Side-chain swaps in a minibinder for 1,4-dihydroxy-2-naphthoyl-CoA hydrolase

The starting design is a 63-residue minibinder that lays its fourth strand alongside a strand of its target, 1,4-dihydroxy-2-naphthoyl-CoA hydrolase from Prochlorococcus marinus. All structures and binding effects here are computed predictions, not laboratory measurements.

Target: MLNSLLPADWLYLERIVRFGETDSAGVIHFYQLLRWCHESWEESLERYGLKAADVFPNILNKEKQPLVALPIIHCEADFWKPLQTGDHISIELLPKKISAGSFQVTFKFKRGDNYVAQALIQHQAINSQTRSCCELSTKINSWLAESLCID

Starting binder: GKIERKEEEKDGKKTIYIYAAEYDENGNLLEASLEITIYNENGDLQAHIKMTASSPFYFFYLL

The two are predicted to dock like this:
Amino acid sequence: MLNSLLPADWLYLERIVRFGETDSAGVIHFYQLLRWCHESWEESLERYGLKAADVFPNILNKEKQPLVALPIIHCEADFWKPLQTGDHISIELLPKKISAGSFQVTFKFKRGDNYVAQALIQHQAINSQTRSCCELSTKINSWLAESLCID
Amino acid sequence: GKIERKEEEKDGKKTIYIYAAEYDENGNLLEASLEITIYNENGDLQAHIKMTASSPFYFFYLL
Repeated sequence: MLNSLLPADWLYLERIVRFGETDSAGVIHFYQLLRWCHESWEESLERYGLKAADVFPNILNKEKQPLVALPIIHCEADFWKPLQTGDHISIELLPKKISAGSFQVTFKFKRGDNYVAQALIQHQAINSQTRSCCELSTKINSWLAESLCID
Repeated sequence: GKIERKEEEKDGKKTIYIYAAEYDENGNLLEASLEITIYNENGDLQAHIKMTASSPFYFFYLL
């Protein structure tokens, strides 16, 4: 069913701020933004058609680990406006291949028409066993290539 | 703007913190940022993190 999907189906996501994500002042704890980024990237891969077991470690079946791991080597976050419980947030993902073995995703967070935050996470491909740098998997490369045609 | 740098070593890892602040002409804080660079026991770059805020609600986390 990937043939009927458009990039917007896996690059535009929504979530609602939950009470447990806020601090004592009633606004989101700053680290929640980065958690949302990673979760949004995971959701994007799933909607595109990738299975979590193909990308991420599986603690229940250590013999079937992905051959390529994608550790984070750099992240940035810009916090412009506070977010509180019940806020409806849209998240736009802007993936970009950096090299044969690395990519980044920019995340733009909106509440209504207003940008409230943005972030960038950069991933480096490594061989899961040797931990040496390697090329991105075919599956991640496919996701990156099909994500560049956003209309 | 004001820039401060702090170094810390713990458990063989070296961490560098760079704090920056931007003020308006009246001395009000407009923006704060924190940049963190972490090196492992072998001196290799382990992680680089940069966070910037322009809302007062977040300044506490960066200062």

Binder H48, K50, T52 and S54 form backbone hydrogen bonds along target I73, C75, A77 and F79. The binder's helix sets F57 and Y58 against target P82 and nearby residues, while Y61 reaches target D23, H29 and F30. Each trial makes swaps in the best binder so far, called the reference.

1. Q: M51 touches target F30, T52 pairs with the target strand, S55 grazes target F79–P82, and Y61 hydrogen-bonds to target D23. What does M51V+T52W+S55V+Y61F do? A: Predicted binding is weaker, and no reliable pose emerges. Losing the tyrosine hydroxyl may contribute, but no swap is isolated.

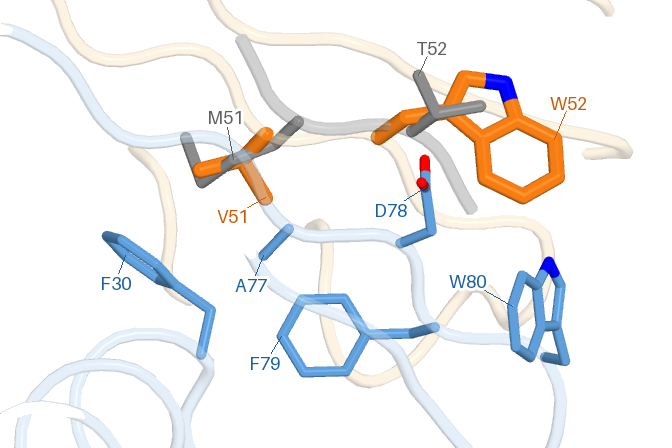
T52W+M51V near target F30 and A77–W80, with old side chains gray, new ones orange and target residues blue. Only one of the repeated predictions is pictured each time, with dashes for its possible hydrogen bonds; the text follows the consensus of the predictions, so the two can differ.

2. Q: H48 and S54 pair with the target strand, M51 meets target F30, and A53 brushes target F79. How does H48D+M51L+A53W+S54W fare? A: It gives weaker predicted binding. The binder's placement becomes uncertain, perhaps because adjacent tryptophans are hard to accommodate.

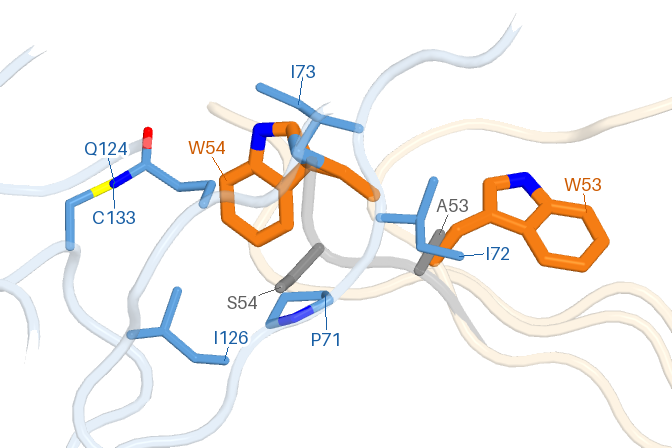
S54W+A53W near target P71–I73 and I126, with the old binder laid onto the new pose.

3. Q: A47 grazes target I73, M51 touches target F30, S55 skims target F79–P82, and F57 meets target V27 and P82. What follows from A47L+M51L+S55A+F57E? A: Predicted binding is far stronger, and this becomes the reference. L47 packs against target I72 and I73, L51 adds target A77, and A55 rests on target K81. E57 keeps the old contacts, while Y58 gains target V27. Better nonpolar packing is a plausible shared cause.

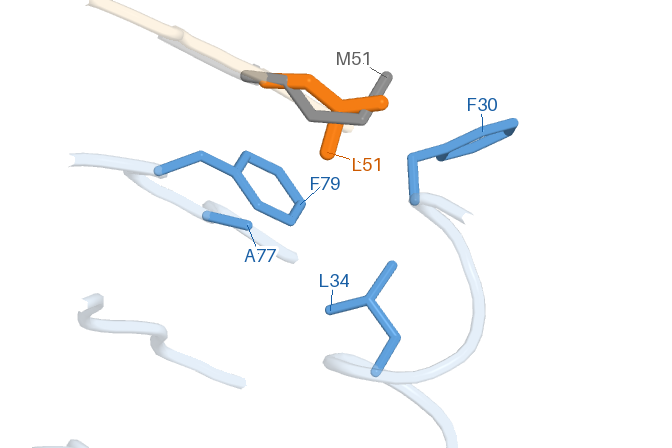
M51L beside target F30, L34, A77 and F79.

4. Q: L47 covers target I72 and I73, L51 target F30 and A77, and A55 target K81. What does L47P+L51M+A55S do? A: Predicted binding turns far weaker, with no dependable pose. Proline probably distorts the pairing strand, though the two reversions may also matter.

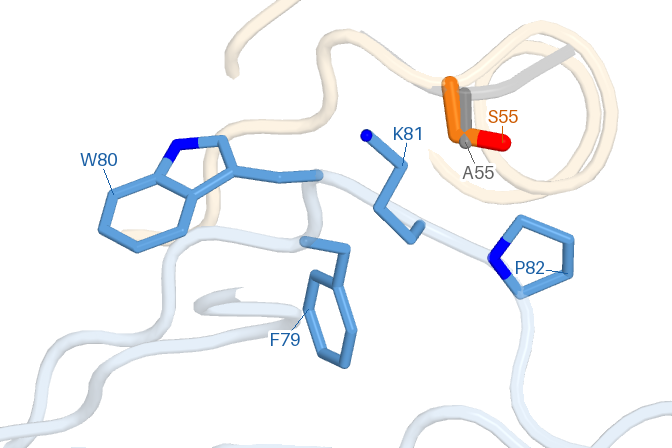
A55S beside target F79–P82.

5. Q: K50 and S54 pair with the target strand, and L51 touches target F30 and A77. What about K50L+L51P+S54T? A: The result is far weaker predicted binding and no trustworthy placement. Proline is the likeliest cause, since it restricts the backbone and lacks the amide hydrogen that sheets use.

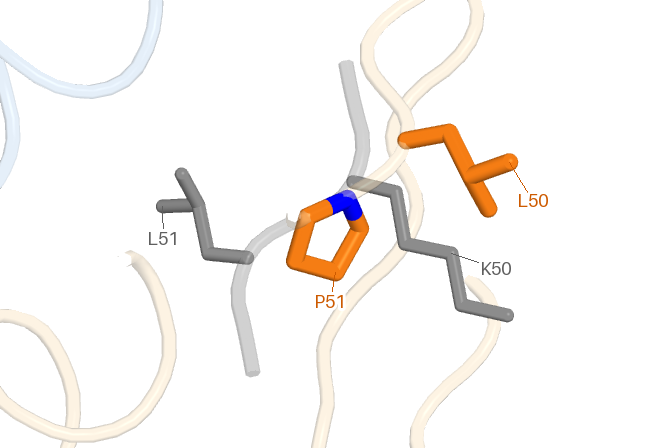
K50L+L51P with the old binder laid onto the new pose and no target residue close enough to draw.

6. Q: G1 has no steady contact, L47 meets target I72 and I73, A55 touches target K81, and Y58 hydrogen-bonds to the backbone of target K81 and L83. How does G1S+L47V+A55S+Y58F compare? A: Predicted binding is weaker. F58 still packs against target I28, F79 and P82 but cannot make those hydrogen bonds. V47 loses target I72, and S55 only skims the surface. Any of these losses could contribute.

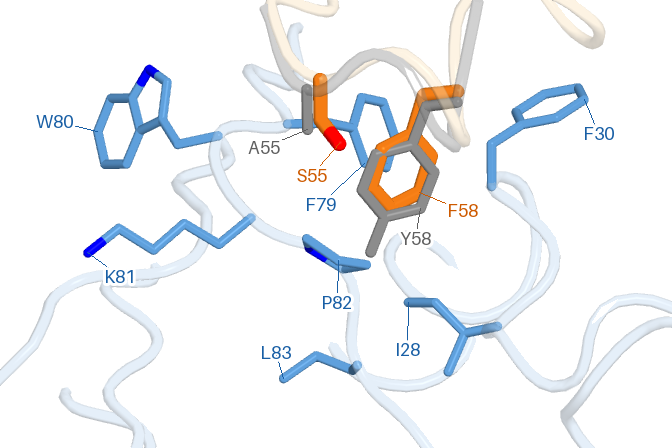
Y58F+A55S near target I28, F79, K81 and L83.

7. Q: Binder I3, N28 and F60 make no lasting target contact. What does I3T+N28E+F60K bring? A: Stronger predicted binding makes this the new reference. K60 forms a salt bridge with target D23, although Y58 loses target V27. T3 and E28 remain unengaged, so the new charge pair is the likeliest explanation.

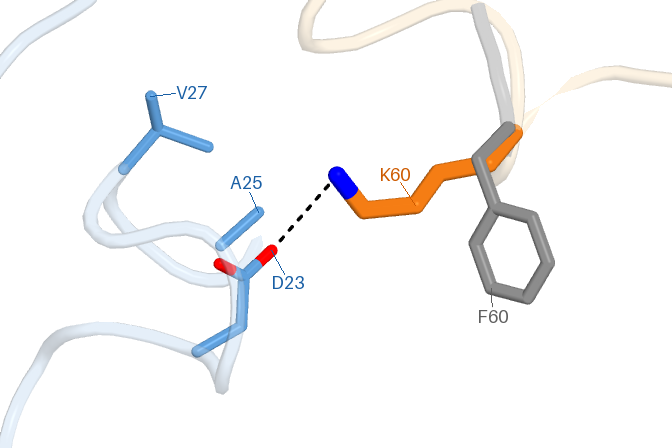
F60K near target D23, A25 and V27.

8. Q: D44 has no steady contact, Q46 grazes target I72 and I73, and S54 pairs with target F79. What does D44E+Q46L+S54T do? A: Predicted binding is about the same, and the reference stays. T54 keeps the backbone bond, which needs no particular side chain. A55 gains a backbone bond to target F79 while Y61 loses target H29, possibly offsetting changes.

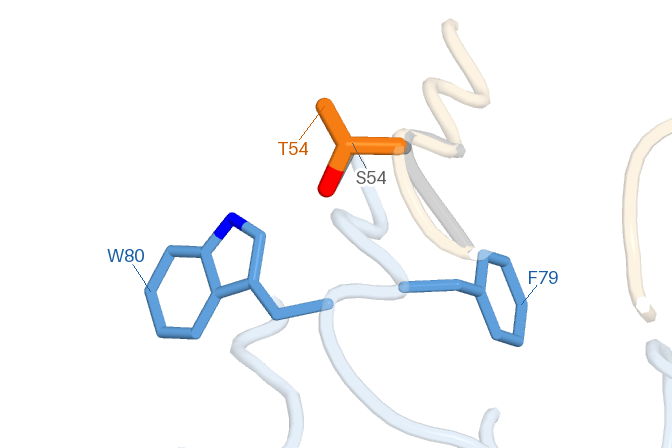
S54T beside target F79 and W80.

9. Q: L45 lacks steady contact, Q46 brushes target I72 and I73, and K50 and S54 pair with the target strand. How does L45Q+Q46L+K50L+S54T fare? A: Predicted binding is slightly stronger, and all four swaps enter the reference. Their contacts are unchanged and do not explain the gain. That K50L and S54T are tolerated here supports blaming proline in trial 5.

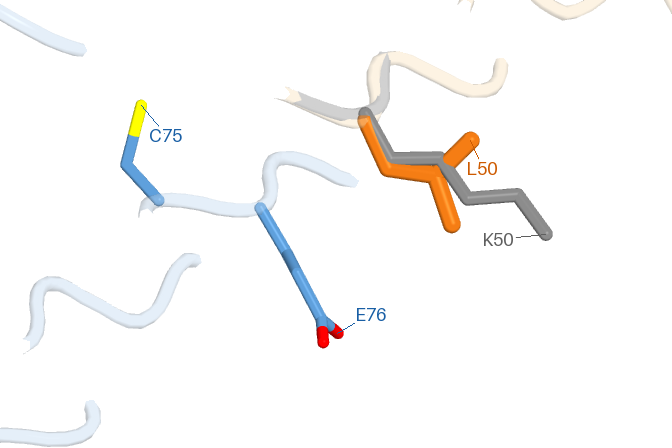
K50L beside target C75 and E76.

10. Q: Binder E4, E9, D44 and L63 have no consistent target contact. What follows from E4I+E9I+D44E+L63Q? A: Predicted binding is essentially unchanged, so the swaps are not kept. Y58 picks up target V27, but the new side chains stay unengaged, probably explaining the flat result.

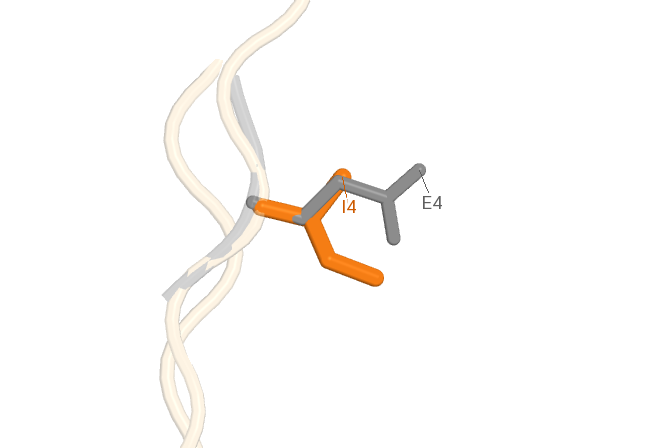
E4I, with no target residue close enough to draw.

11. Q: L47 touches target I72 and I73, H48 and T52 pair with the target strand, and E57 meets target V27 and P82. What does L47V+H48L+T52I+E57Y do? A: Predicted binding becomes far weaker. No reliable pose remains to show why, though removing a histidine that packed against and hydrogen-bonded to target H74 may contribute.

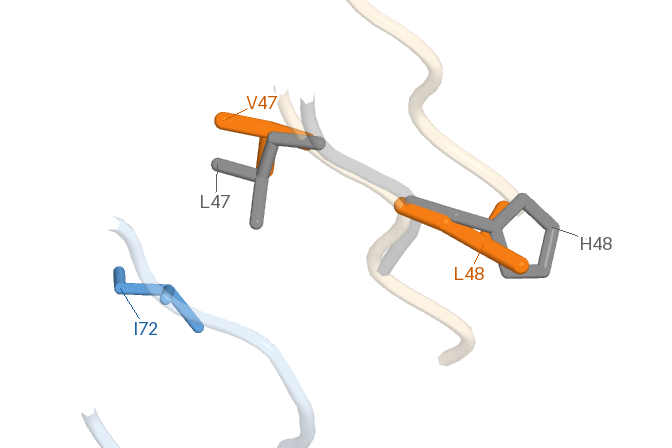
H48L+L47V near target I72, with the old binder laid onto the new pose.

12. Q: L51 touches target F30, A55 target F79 and K81, and Y58 target I28, F79 and K81–L83. What about L51W+A55L+Y58L? A: This trial gives far weaker predicted binding, and the binder cannot be placed with confidence. Added bulk at 51 and 55 may crowd the interface, while L58 offers neither ring nor hydroxyl.

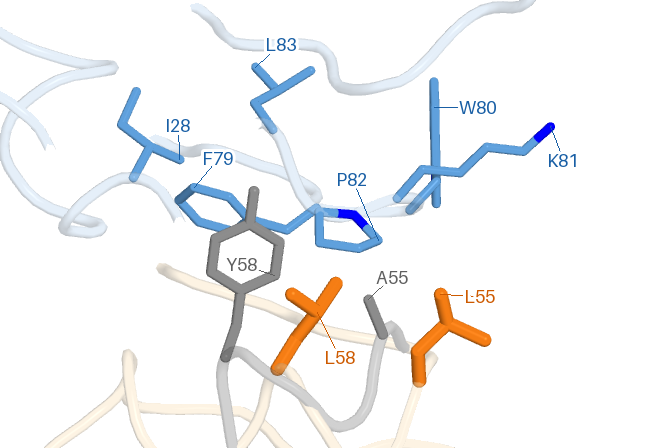
Y58L+A55L near target I28 and F79–L83.

13. Q: L51 meets target F30, A55 pairs with target F79 and touches target K81, and K60 bridges to target D23. How does L51M+A55S+K60F compare? A: Predicted binding is far weaker. M51 and S55 keep their packing, but the salt bridge and the backbone bond from position 55 disappear, and Y61 loses target H29. The lost polar interactions are plausible causes.

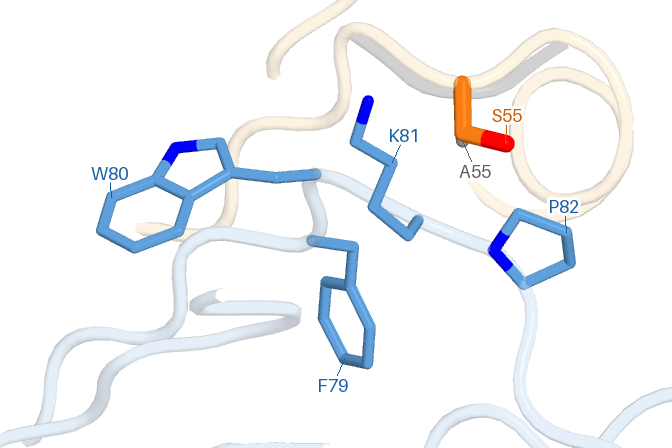
A55S next to target F79, W80, K81 and P82.

14. Q: L47 covers target I72 and I73, E57 target V27 and P82, and Y61 target D23, H29 and F30. What does L47M+E57Y+Y61M bring? A: Far weaker predicted binding follows. M47 keeps its contacts, but M61 disengages. Y57 now packs against target F79 and hydrogen-bonds to the backbone of target K81 and L83, while Y58 loses target I28 and F79. The new tyrosine may be displacing its neighbor.

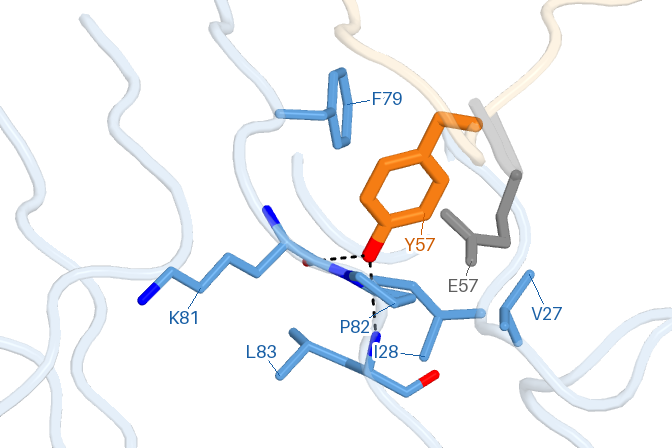
E57Y among target V27, I28, F79 and K81–L83.

15. Q: With L47 again on target I72 and I73, E57 on target V27 and P82, and Y61 bonded to target D23, what does L47V+E57Y+Y61F do? A: Predicted binding comes out far weaker. V47 and Y57 only graze the target, F61 has no steady contact, and Y58 again loses target I28 and F79. A shifted helix could explain both this trial and the previous one.

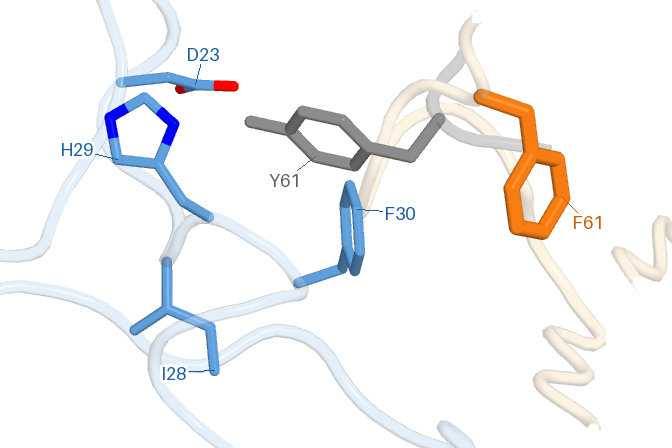
Y61F near target D23 and I28–F30.

16. Q: L46 skims target I72 and I73, L51 touches target F30, and Y61 engages target D23, H29 and F30. How does L46I+L51I+Y61T fare? A: Predicted binding holds about level, and the reference stands. T61 keeps the hydrogen bond to target D23 and contact with target F30, and I51 adds target F79. K60 trades its salt bridge for a hydrogen bond to target S24. A smaller hydroxyl-bearing residue apparently can serve at 61.

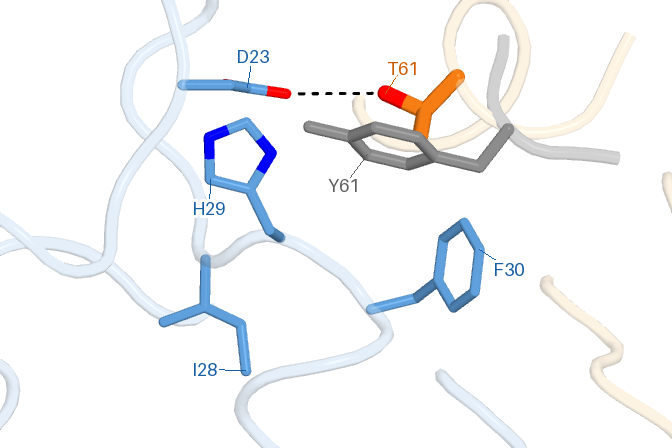
Y61T beside target D23, H29 and F30.

17. Q: Q45 has no steady contact, L47 meets target I72 and I73, L50 pairs with target C75 and A77, and L51 touches target F30. What about Q45E+L47F+L50R+L51M? A: There is little change in predicted binding, and the reference is retained. R50 forms salt bridges with target E76 and D78, F47 adds target C75, and Y61 loses target H29. The new charge pairs may barely repay the cost of shedding water.

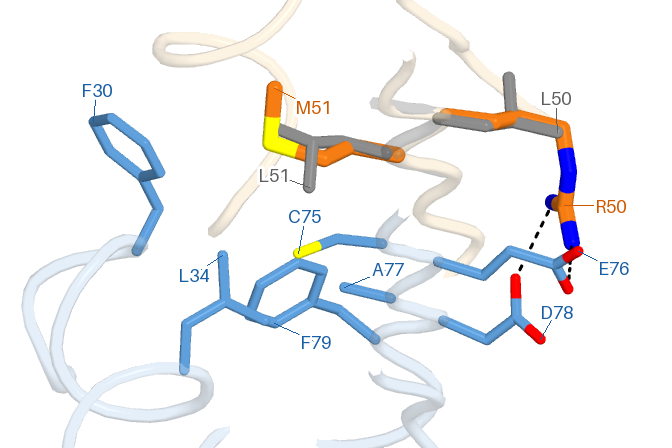
L50R+L51M near target F30, E76 and D78.

18. Q: L46 grazes target I72 and I73, H48 engages target I73–C75, L51 meets target F30, and L63 lacks steady contact. What does L46I+H48D+L51F+L63Q do? A: Predicted binding is weaker. D48 keeps the histidine's contacts and F51 adds target L34 and A77, but Y58 loses its packing and hydrogen bond with target K81. The larger ring may shift the binder, or aspartate may suit the strand poorly.

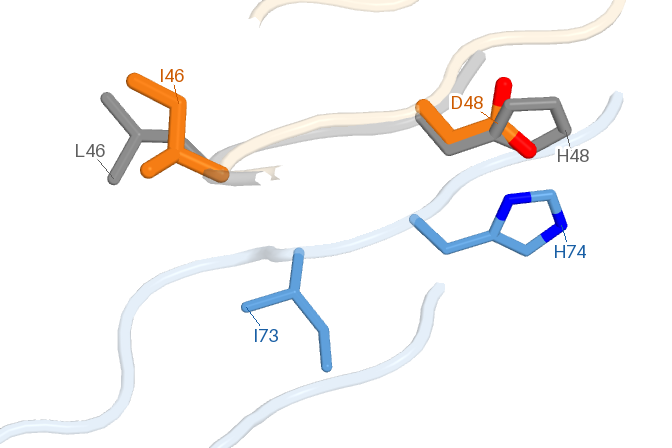
H48D+L46I beside target I73 and H74.

19. Q: A55 pairs with target F79, Y58 hydrogen-bonds to target K81 and L83, and Y61 to target D23. How does A55S+Y58F+Y61F compare? A: The swaps leave predicted binding weaker. Both rings still pack against the target and S55 touches target K81, but all those hydrogen bonds vanish. Packing alone seems not to replace them.

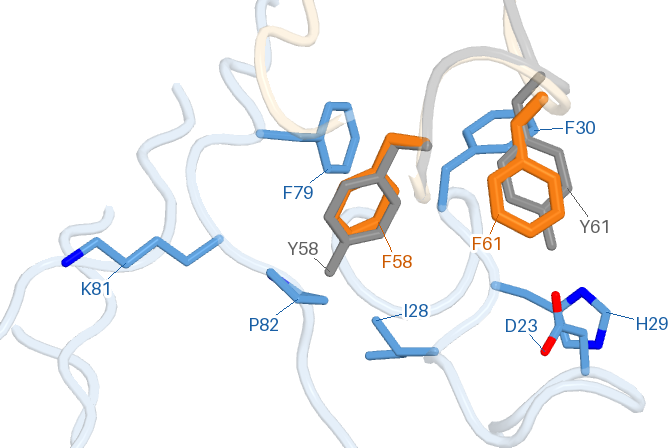
Y58F+Y61F among target D23, I28, F30, F79 and P82.

The best design overall comes from trial 9 and carries the swaps of trials 3, 7 and 9. Its predicted binding is far stronger than the starting design's, and its modelled interface is moderately confident.

Final binder: GKTERKEEEKDGKKTIYIYAAEYDENGELLEASLEITIYNENGDQLLHILLTATAPEYFKYLL

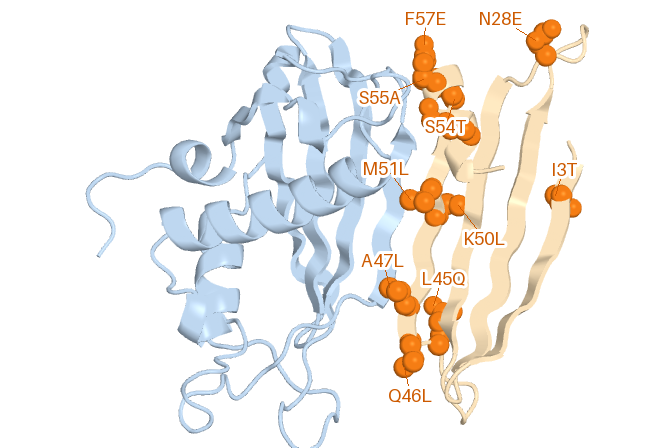
The whole final complex, target pale blue and binder pale orange, with side chains that differ from the start as orange spheres.

The predictions favor a binder whose residues 48 to 55 pair, backbone to backbone, with target I73–F79. Along this edge they favor leucine at 47 against target I72 and I73, histidine at 48 beside target H74, a medium nonpolar residue at 51 against target F30, and alanine at 55 beside target K81. Position 50 accepts varied side chains.

In the helix, they favor glutamate at 57, tyrosine at 58 to pack and reach the backbone of target K81 and L83, and both lysine at 60 and a hydroxyl at 61 facing target D23. Changes to avoid include proline in the pairing strand, valine at 47, large rings at 51, tyrosine at 57, and loss of the hydroxyl at 58 or 61. Each accompanies weaker predicted binding, though always alongside other swaps, so these preferences remain inferences.